User: Which surface of the target, Group-specific protein, does this 91-residue minibinder cover?

Target: MESMAVRLVDDLQQLSLLLMFLCTFIFYRYLKKVRQERKLTGFEWTMYFVTQFATVIWTITYFIKFLAES

Starting binder: HEREELEAKKKLLEAQNKGFDEQIAGLEEAIKDTEADIAELAGKANSPKAKEQLEQNKTRLFMLKDMLAGHKILSVFQKQALAKVEAKLAQ

Computed backbone of the complex, before any changes:
Amino acid sequence: MESMAVRLVDDLQQLSLLLMFLCTFIFYRYLKKVRQERKLTGFEWTMYFVTQFATVIWTITYFIKFLAES
Amino acid sequence: HEREELEAKKKLLEAQNKGFDEQIAGLEEAIKDTEADIAELAGKANSPKAKEQLEQNKTRLFMLKDMLAGHKILSVFQKQALAKVEAKLAQ
């Protein structure tokens, strides 16, 4: 039970970090490619919100692991 | 055995810190480019189209700066985690 919970937190942390980096990378690479005089798209809003959500999840998992190590 | 586990953790944290640095650099470059676009559009803000494009780029700048701030804060937490592992290895 305890080993399962630690593994779940580790997996969630790694997934959230991957998602955060991927969506951020896609976002600024997209802007670099199609820069200037272009309207905000649903794609840009989606990448922004997914990144923010992943950031929150990563932060929560970081502190859970930090407290568990104490 | 335990030292080997700490060294593996150190390498993982180092790779993750490099990832944060790369994302921060990419965001900073995109911010610089977006600020240049805003300045160019502000010089042309005589038409409804130019004003609309200016507001869209200001929104992009907000999103980029917000994402950058988040990455910088989390990068600090990640660097602190690496420092703890390095301290344990020094003992």
């Amino acid at each position: 039970m305890e080993s399962m919970a630690v593994r779940l937190v580790d997996d969630l942390q790694q997934l959230s970090l991957l998602l955060m980096f991927l969506c951020t990378f896609i976002f600024y690479r997209y802007l670099k490619k199609v820069r200037q005089e272009r309207k905000l798209t649903g794609f840009e809003w989606t990448m922004y919100f997914v990144t923010q959500f992943a950031t929150v999840i990563w932060t929560i998992t970081y502190f859970i692991k930090f407290l568990a190590e104490s | 055995h335990e030292r080997e586990e700490l060294e593996a953790k150190k390498k993982l944290l180092e790779a993750q810190n490099k990832g944060f640095d790369e994302q921060i650099a990419g965001l900073e470059e995109a911010i610089k480019d977006t600020e240049a676009d805003i300045a160019e559009l502000a010089g042309k803000a005589n038409s409804p189209k130019a004003k609309e494009q200016l507001e869209q780029n200001k929104t992009r700048l907000f999103m980029l700066k917000d994402m950058l701030a988040g990455h910088k804060i989390l990068s600090v937490f990640q660097k602190q985690a690496l420092a703890k592992v390095e301290a344990k290895l020094a003992q």

Advisor: It covers a largely hydrophobic helical surface and the loop at target Arg38 to Leu40. Binder helix 1 runs along target Leu17 to Arg35, while helix 2 stretches from that loop to target Trp58, Tyr62 and Phe63. All structures and binding effects here are computed predictions, not experimental measurements.

User: If the binder carries N57D, does binding get stronger?

Advisor: No, it is predicted to weaken. Binder Asn57, on helix 2, has no steady contact, and aspartate only grazes target Lys39. The binder also sits differently, which these contacts do not explain. The start remains the running best.

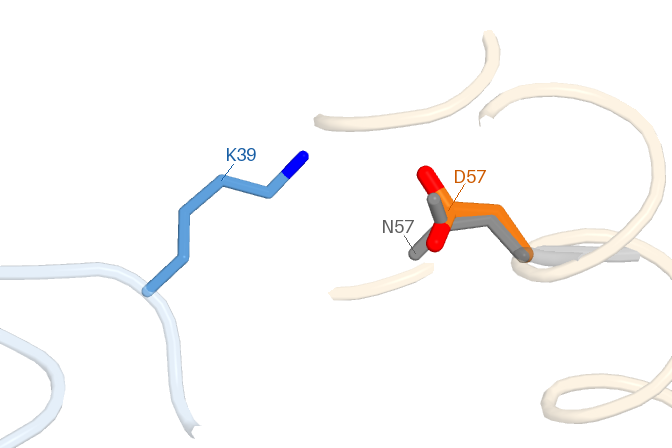
N57D near target Lys39, with the old binder overlaid on the new pose, the old side chain gray, the new one orange and target residues blue. Here and below, any dashes link polar atoms that lie close in one sampled model; the discussion ignores those that don't recur across predictions.

User: Is binding worse or better with L64M?

Advisor: Far worse, in the prediction. Binder Leu64, on helix 2, nestles against target Phe27 and Leu31, whereas the methionine variant cannot be placed reliably. Both residues are hydrophobic, so leucine's shape probably matters.

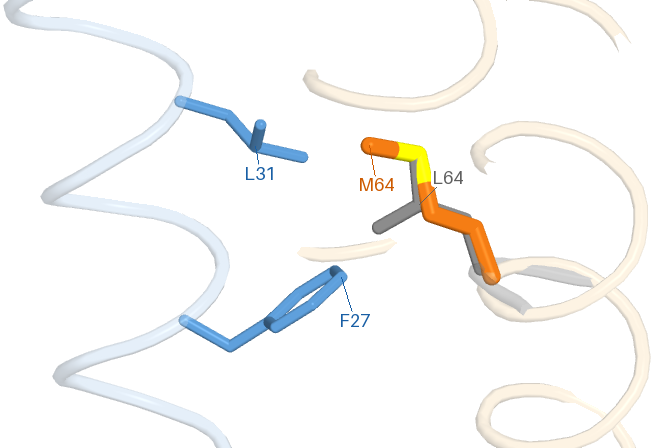
L64M overlaid on the earlier pose, beside target Phe27 and Leu31.

User: Before I order F62L with F77H, does the pair hurt binding?

Advisor: Yes, predicted binding suffers. On helix 2, binder Phe77 lies against target Trp58, Tyr62 and Phe63, but histidine only brushes Tyr62. Binder Leu62 loses phenylalanine's faint touch on target Tyr48. Leaving the aromatic cluster seems the likelier cost, though neither mutation is isolated.

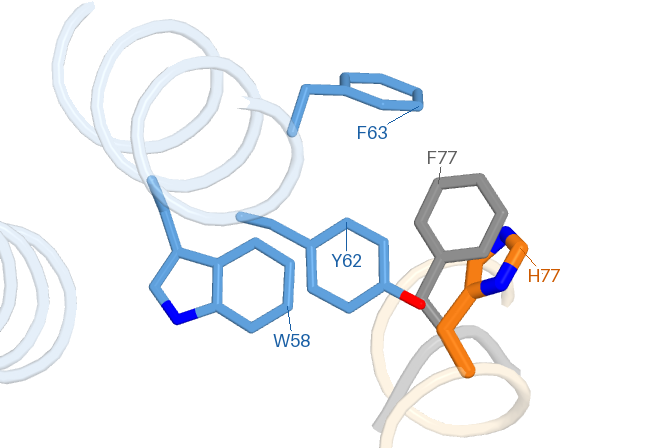
F77H with target Trp58, Tyr62 and Phe63.

User: What consequence does F20Y have?

Advisor: Modelled binding becomes much weaker. Binder Phe20, on helix 1, sits among target Leu17, Met20 and Phe21. Tyrosine keeps only Phe21 of these and hydrogen-bonds to target Thr59 in a different pose. Its hydroxyl may suit the original greasy patch poorly.

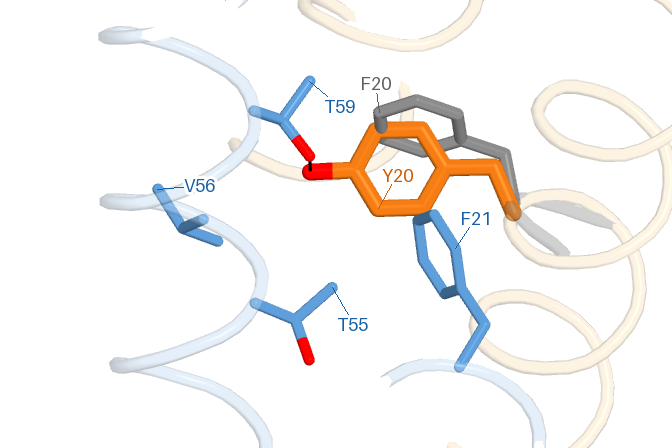
F20Y with target Phe21, Thr55, Val56 and Thr59, the old binder overlaid on the new pose.

User: What would you anticipate from K11A with Q23M?

Advisor: Essentially no change in predicted binding, so neither helix 1 mutation is kept. Binder position 11 has no steady contact either way. Binder Gln23 touches target Phe21 and hydrogen-bonds to the Phe25 backbone, while methionine lies along Phe21, Thr24 and Phe25. That extra packing may offset losing both the bond and binder Leu27's contact with target Tyr28.

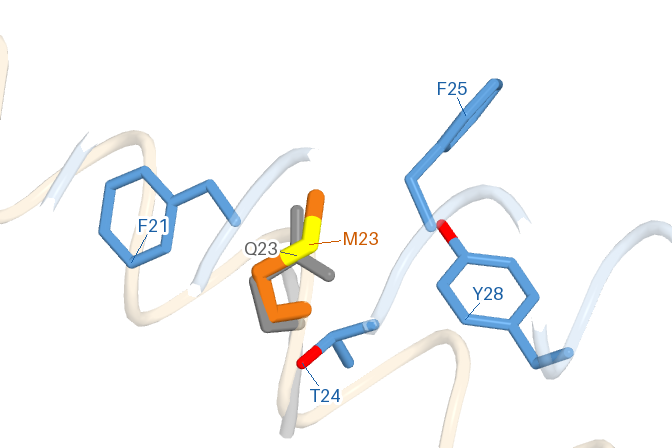
Q23M with target Phe21, Thr24, Phe25 and Tyr28.

User: Does binding get worse or better with Q16I plus L64F?

Advisor: Much worse, the predictions say. Binder position 16, on helix 1, touches target Leu17 either way. Binder Phe64 adds target Tyr28 to leucine's partners, but binder Arg60 loses target Leu31. The ring may crowd this spot, although Q16I could share the blame.

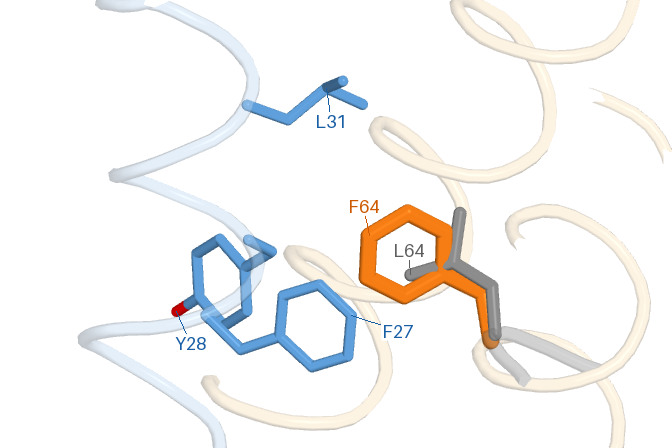
L64F with target Phe27, Tyr28 and Leu31.

User: Would F20W with H71D strengthen binding?

Advisor: No, it is expected to weaken. Binder Trp20 keeps phenylalanine's partners and adds target Trp58. On helix 2, binder His71 contacts target Met20 and hydrogen-bonds to Thr24, whereas aspartate merely skims Met20. Binder Leu74 also loses target Met20 and Thr55. A charge in these nonpolar surroundings may be costly, but the step does not separate the mutations.

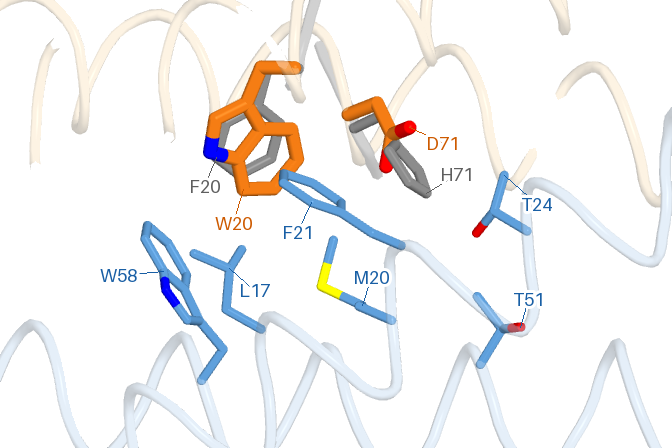
F20W and H71D with target Leu17, Met20, Phe21, Thr24, Thr51 and Trp58.

User: Is binding worse or better with G26A and R60D?

Advisor: Worse, as modelled. Binder Ala26, on helix 1, firms up a marginal contact with target Tyr28. Binder Arg60, on helix 2, rests against target Leu31 and Leu40, hydrogen-bonds to the Arg38 and Lys39 backbones, and forms a salt bridge with Glu44. Aspartate pairs with Arg38 but puts a negative charge near Glu44. Losing the network plausibly outweighs any gain from alanine.

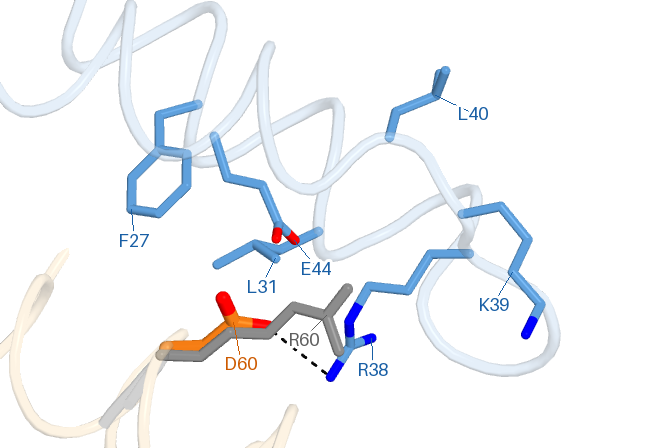
R60D with target Phe27, Leu31, Arg38, Lys39, Leu40 and Glu44.

User: Before I order Q56R, does it hurt binding?

Advisor: Yes, computed binding suffers. Binder Gln56, on helix 2, lies against target Lys39 and Leu40 and hydrogen-bonds to the Leu40 backbone. Arginine still touches both but bonds to the target Arg38 backbone instead. Glutamine's reach may fit this loop better.

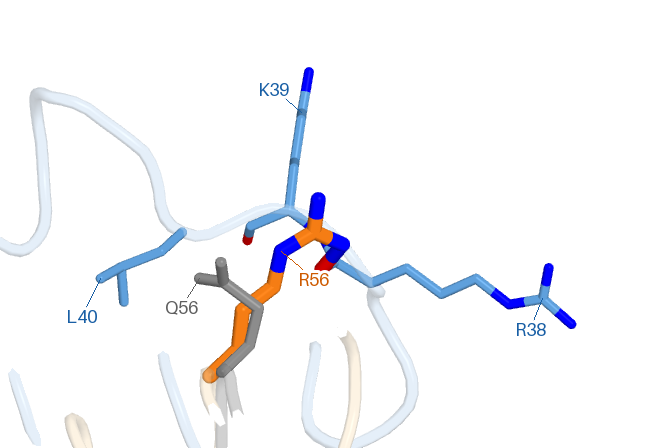
Q56R with target Arg38, Lys39 and Leu40.

User: What do Q23M and D37F together do to binding?

Advisor: Predicted binding becomes stronger, and this becomes the running best. Binder Met23 again spreads over target Phe21, Thr24 and Phe25. Farther along helix 1, binder Phe37 trades aspartate's salt bridge with target Arg35 for packing against Gln36 and Glu37, and binder Asn57 gains a hydrogen bond to the target Gln36 backbone. Since Q23M is neutral alongside K11A, D37F may drive the gain, but it is never tested alone.

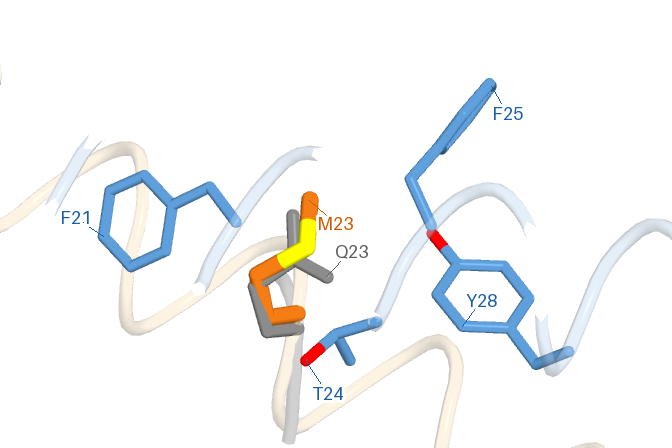
Q23M beside target Phe21, Thr24, Phe25 and Tyr28.

User: What would you anticipate from adding Q56I to that design?

Advisor: A predicted decline. Binder Ile56 keeps target Lys39 but loses Leu40, and its side chain cannot hydrogen-bond. Binder Asn57 and Arg60 also lose bonds to the target backbone, suggesting that glutamine helps organize this region.

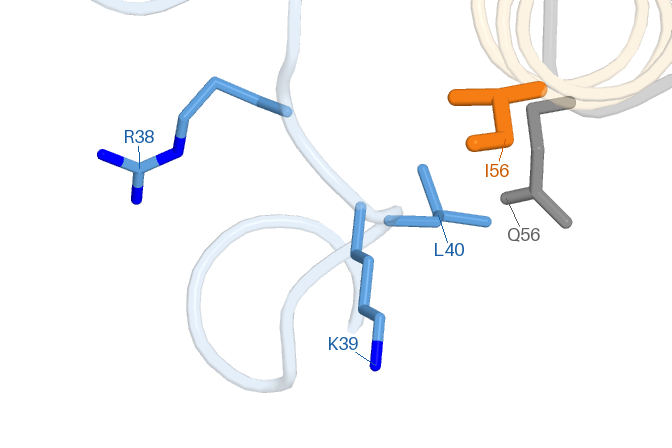
Q56I with target Arg38, Lys39 and Leu40.

User: Does binding get worse or better with L74N?

Advisor: Better, by prediction, so it joins the running best. Binder Leu74, on helix 2, contacts target Met20, Thr55 and Trp58. Asparagine keeps Trp58 and hydrogen-bonds to target Thr59 and the Thr55 backbone. Binder Phe20 and Gln78 now reach Trp58 too, and binder Phe77 meets Thr59. A small amide apparently satisfies polar groups that leucine cannot.

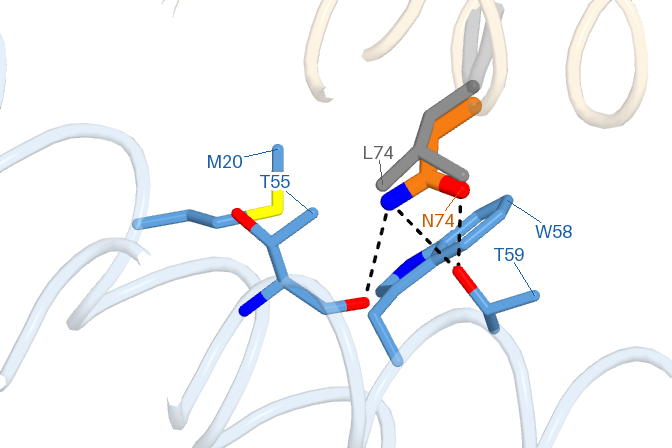
L74N with target Met20, Thr55, Trp58 and Thr59.

User: If the binder carries Q80F, does binding get stronger?

Advisor: No, modelled binding stays about the same, and the mutation is not kept. Binder position 80, on helix 2, only grazes target Tyr62 with either side chain, so it is probably too peripheral. Binder Phe77 gains a backbone hydrogen bond to that tyrosine without evident benefit.

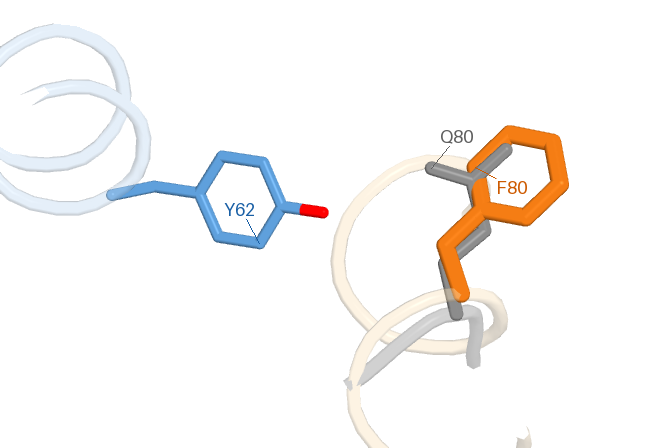
Q80F with target Tyr62.

User: Is binding worse or better with T34V?

Advisor: Neither, as computed, so the running best stands. Binder Thr34, on helix 1, hydrogen-bonds to target Gln36, which the similarly sized valine only brushes. That bond seems to add little, perhaps because water can replace it.

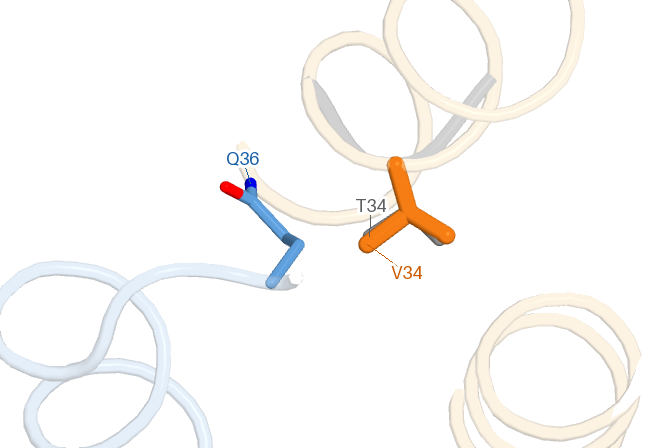
T34V with target Gln36.

User: Before I order M23Q with N74P, does the pair hurt?

Advisor: Yes, binding is predicted to suffer. Binder Gln23 keeps target Phe21 but gives up Thr24 and Phe25. Binder Pro74 still touches target Trp58 but loses asparagine's hydrogen bonds, and proline may distort the helix. Either mutation could contribute.

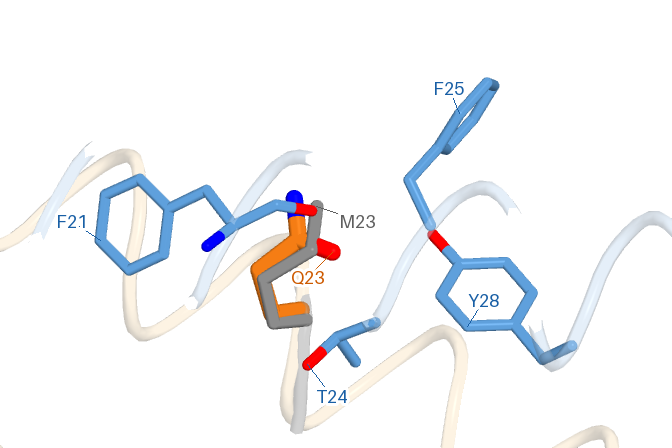
M23Q with target Phe21, Thr24, Phe25 and Tyr28.

User: What consequence do F20S and G26D have?

Advisor: Predicted binding becomes far weaker, with no dependable placement of the binder. Serine is probably too small to replace binder Phe20 against target Leu17, Met20, Phe21 and Trp58. Binder Asp26 also adds charge where glycine skims target Tyr28, so the cause is not isolated.

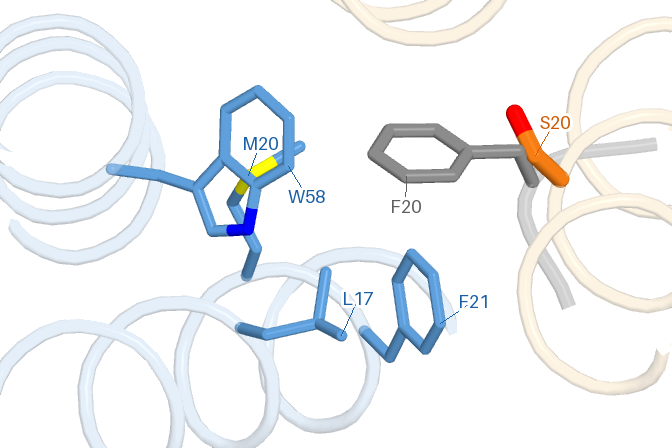
F20S overlaid on the earlier pose, with target Leu17, Met20, Phe21 and Trp58.

User: What outcome would you anticipate for H71L?

Advisor: A decline in modelled binding. Binder Leu71 preserves histidine's contacts with target Met20 and Thr24 but not its hydrogen bond to Thr24, and binder Phe77 loses target Thr59. Together with the step containing H71D, this suggests the site needs both bulk and a polar partner.

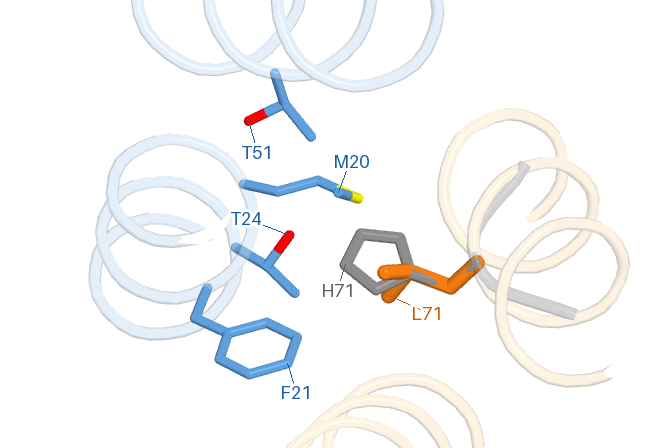
H71L with target Met20, Phe21, Thr24 and Thr51.

User: Does binding get worse or better with R60N?

Advisor: Worse, the predictions indicate. In the running best, binder Arg60 bonds to the backbones of target Gln36, Arg38 and Lys39 and pairs with Glu44. Asparagine retains only the contact with target Leu31. Like aspartate, it probably lacks the necessary length and positive charge.

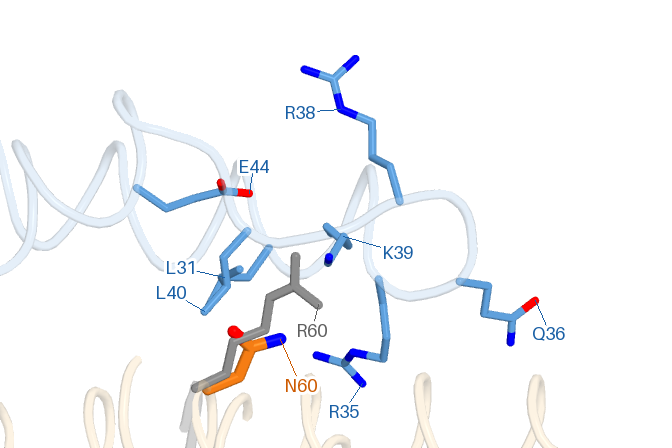
R60N with target Leu31, Arg35, Gln36, Arg38, Lys39, Leu40 and Glu44.

User: Which design is best overall?

Advisor: The one carrying Q23M, D37F and L74N, which is predicted to bind far better than the start, with a confidently modelled interface.

Final binder: HEREELEAKKKLLEAQNKGFDEMIAGLEEAIKDTEAFIAELAGKANSPKAKEQLEQNKTRLFMLKDMLAGHKINSVFQKQALAKVEAKLAQ

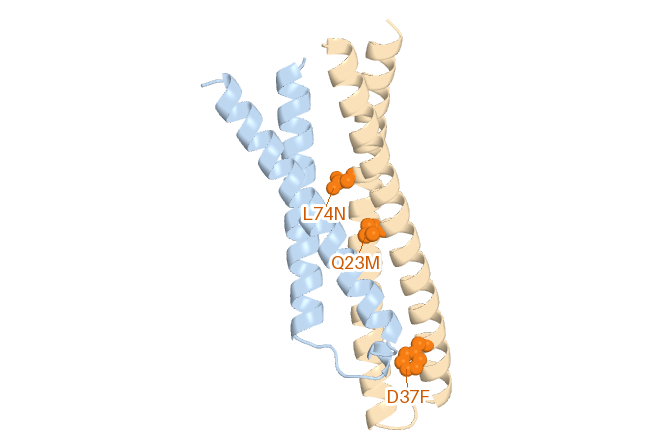
The final complex, with the target pale blue, the binder pale orange and side chains that differ from the start as orange spheres.

User: What does this target want from a binder?

Advisor: The predictions favor closely fitted hydrophobic side chains against the target helices, namely binder Phe20, Leu64 and probably Phe77, with Met23 and Phe37 helping as a pair. Among these they favor well-placed polar groups: binder His71 for target Thr24, and binder Asn74 for target Thr55 and Thr59. At the target loop, they favor binder Gln56 and the long, positive Arg60, both bonding to its backbone. Binder positions 34 and 80 appear more tolerant.

They argue against shortening binder Arg60 or reversing its charge, stripping the hydrogen bonds from positions 56, 71 or 74, and making even conservative swaps at positions 20 and 64.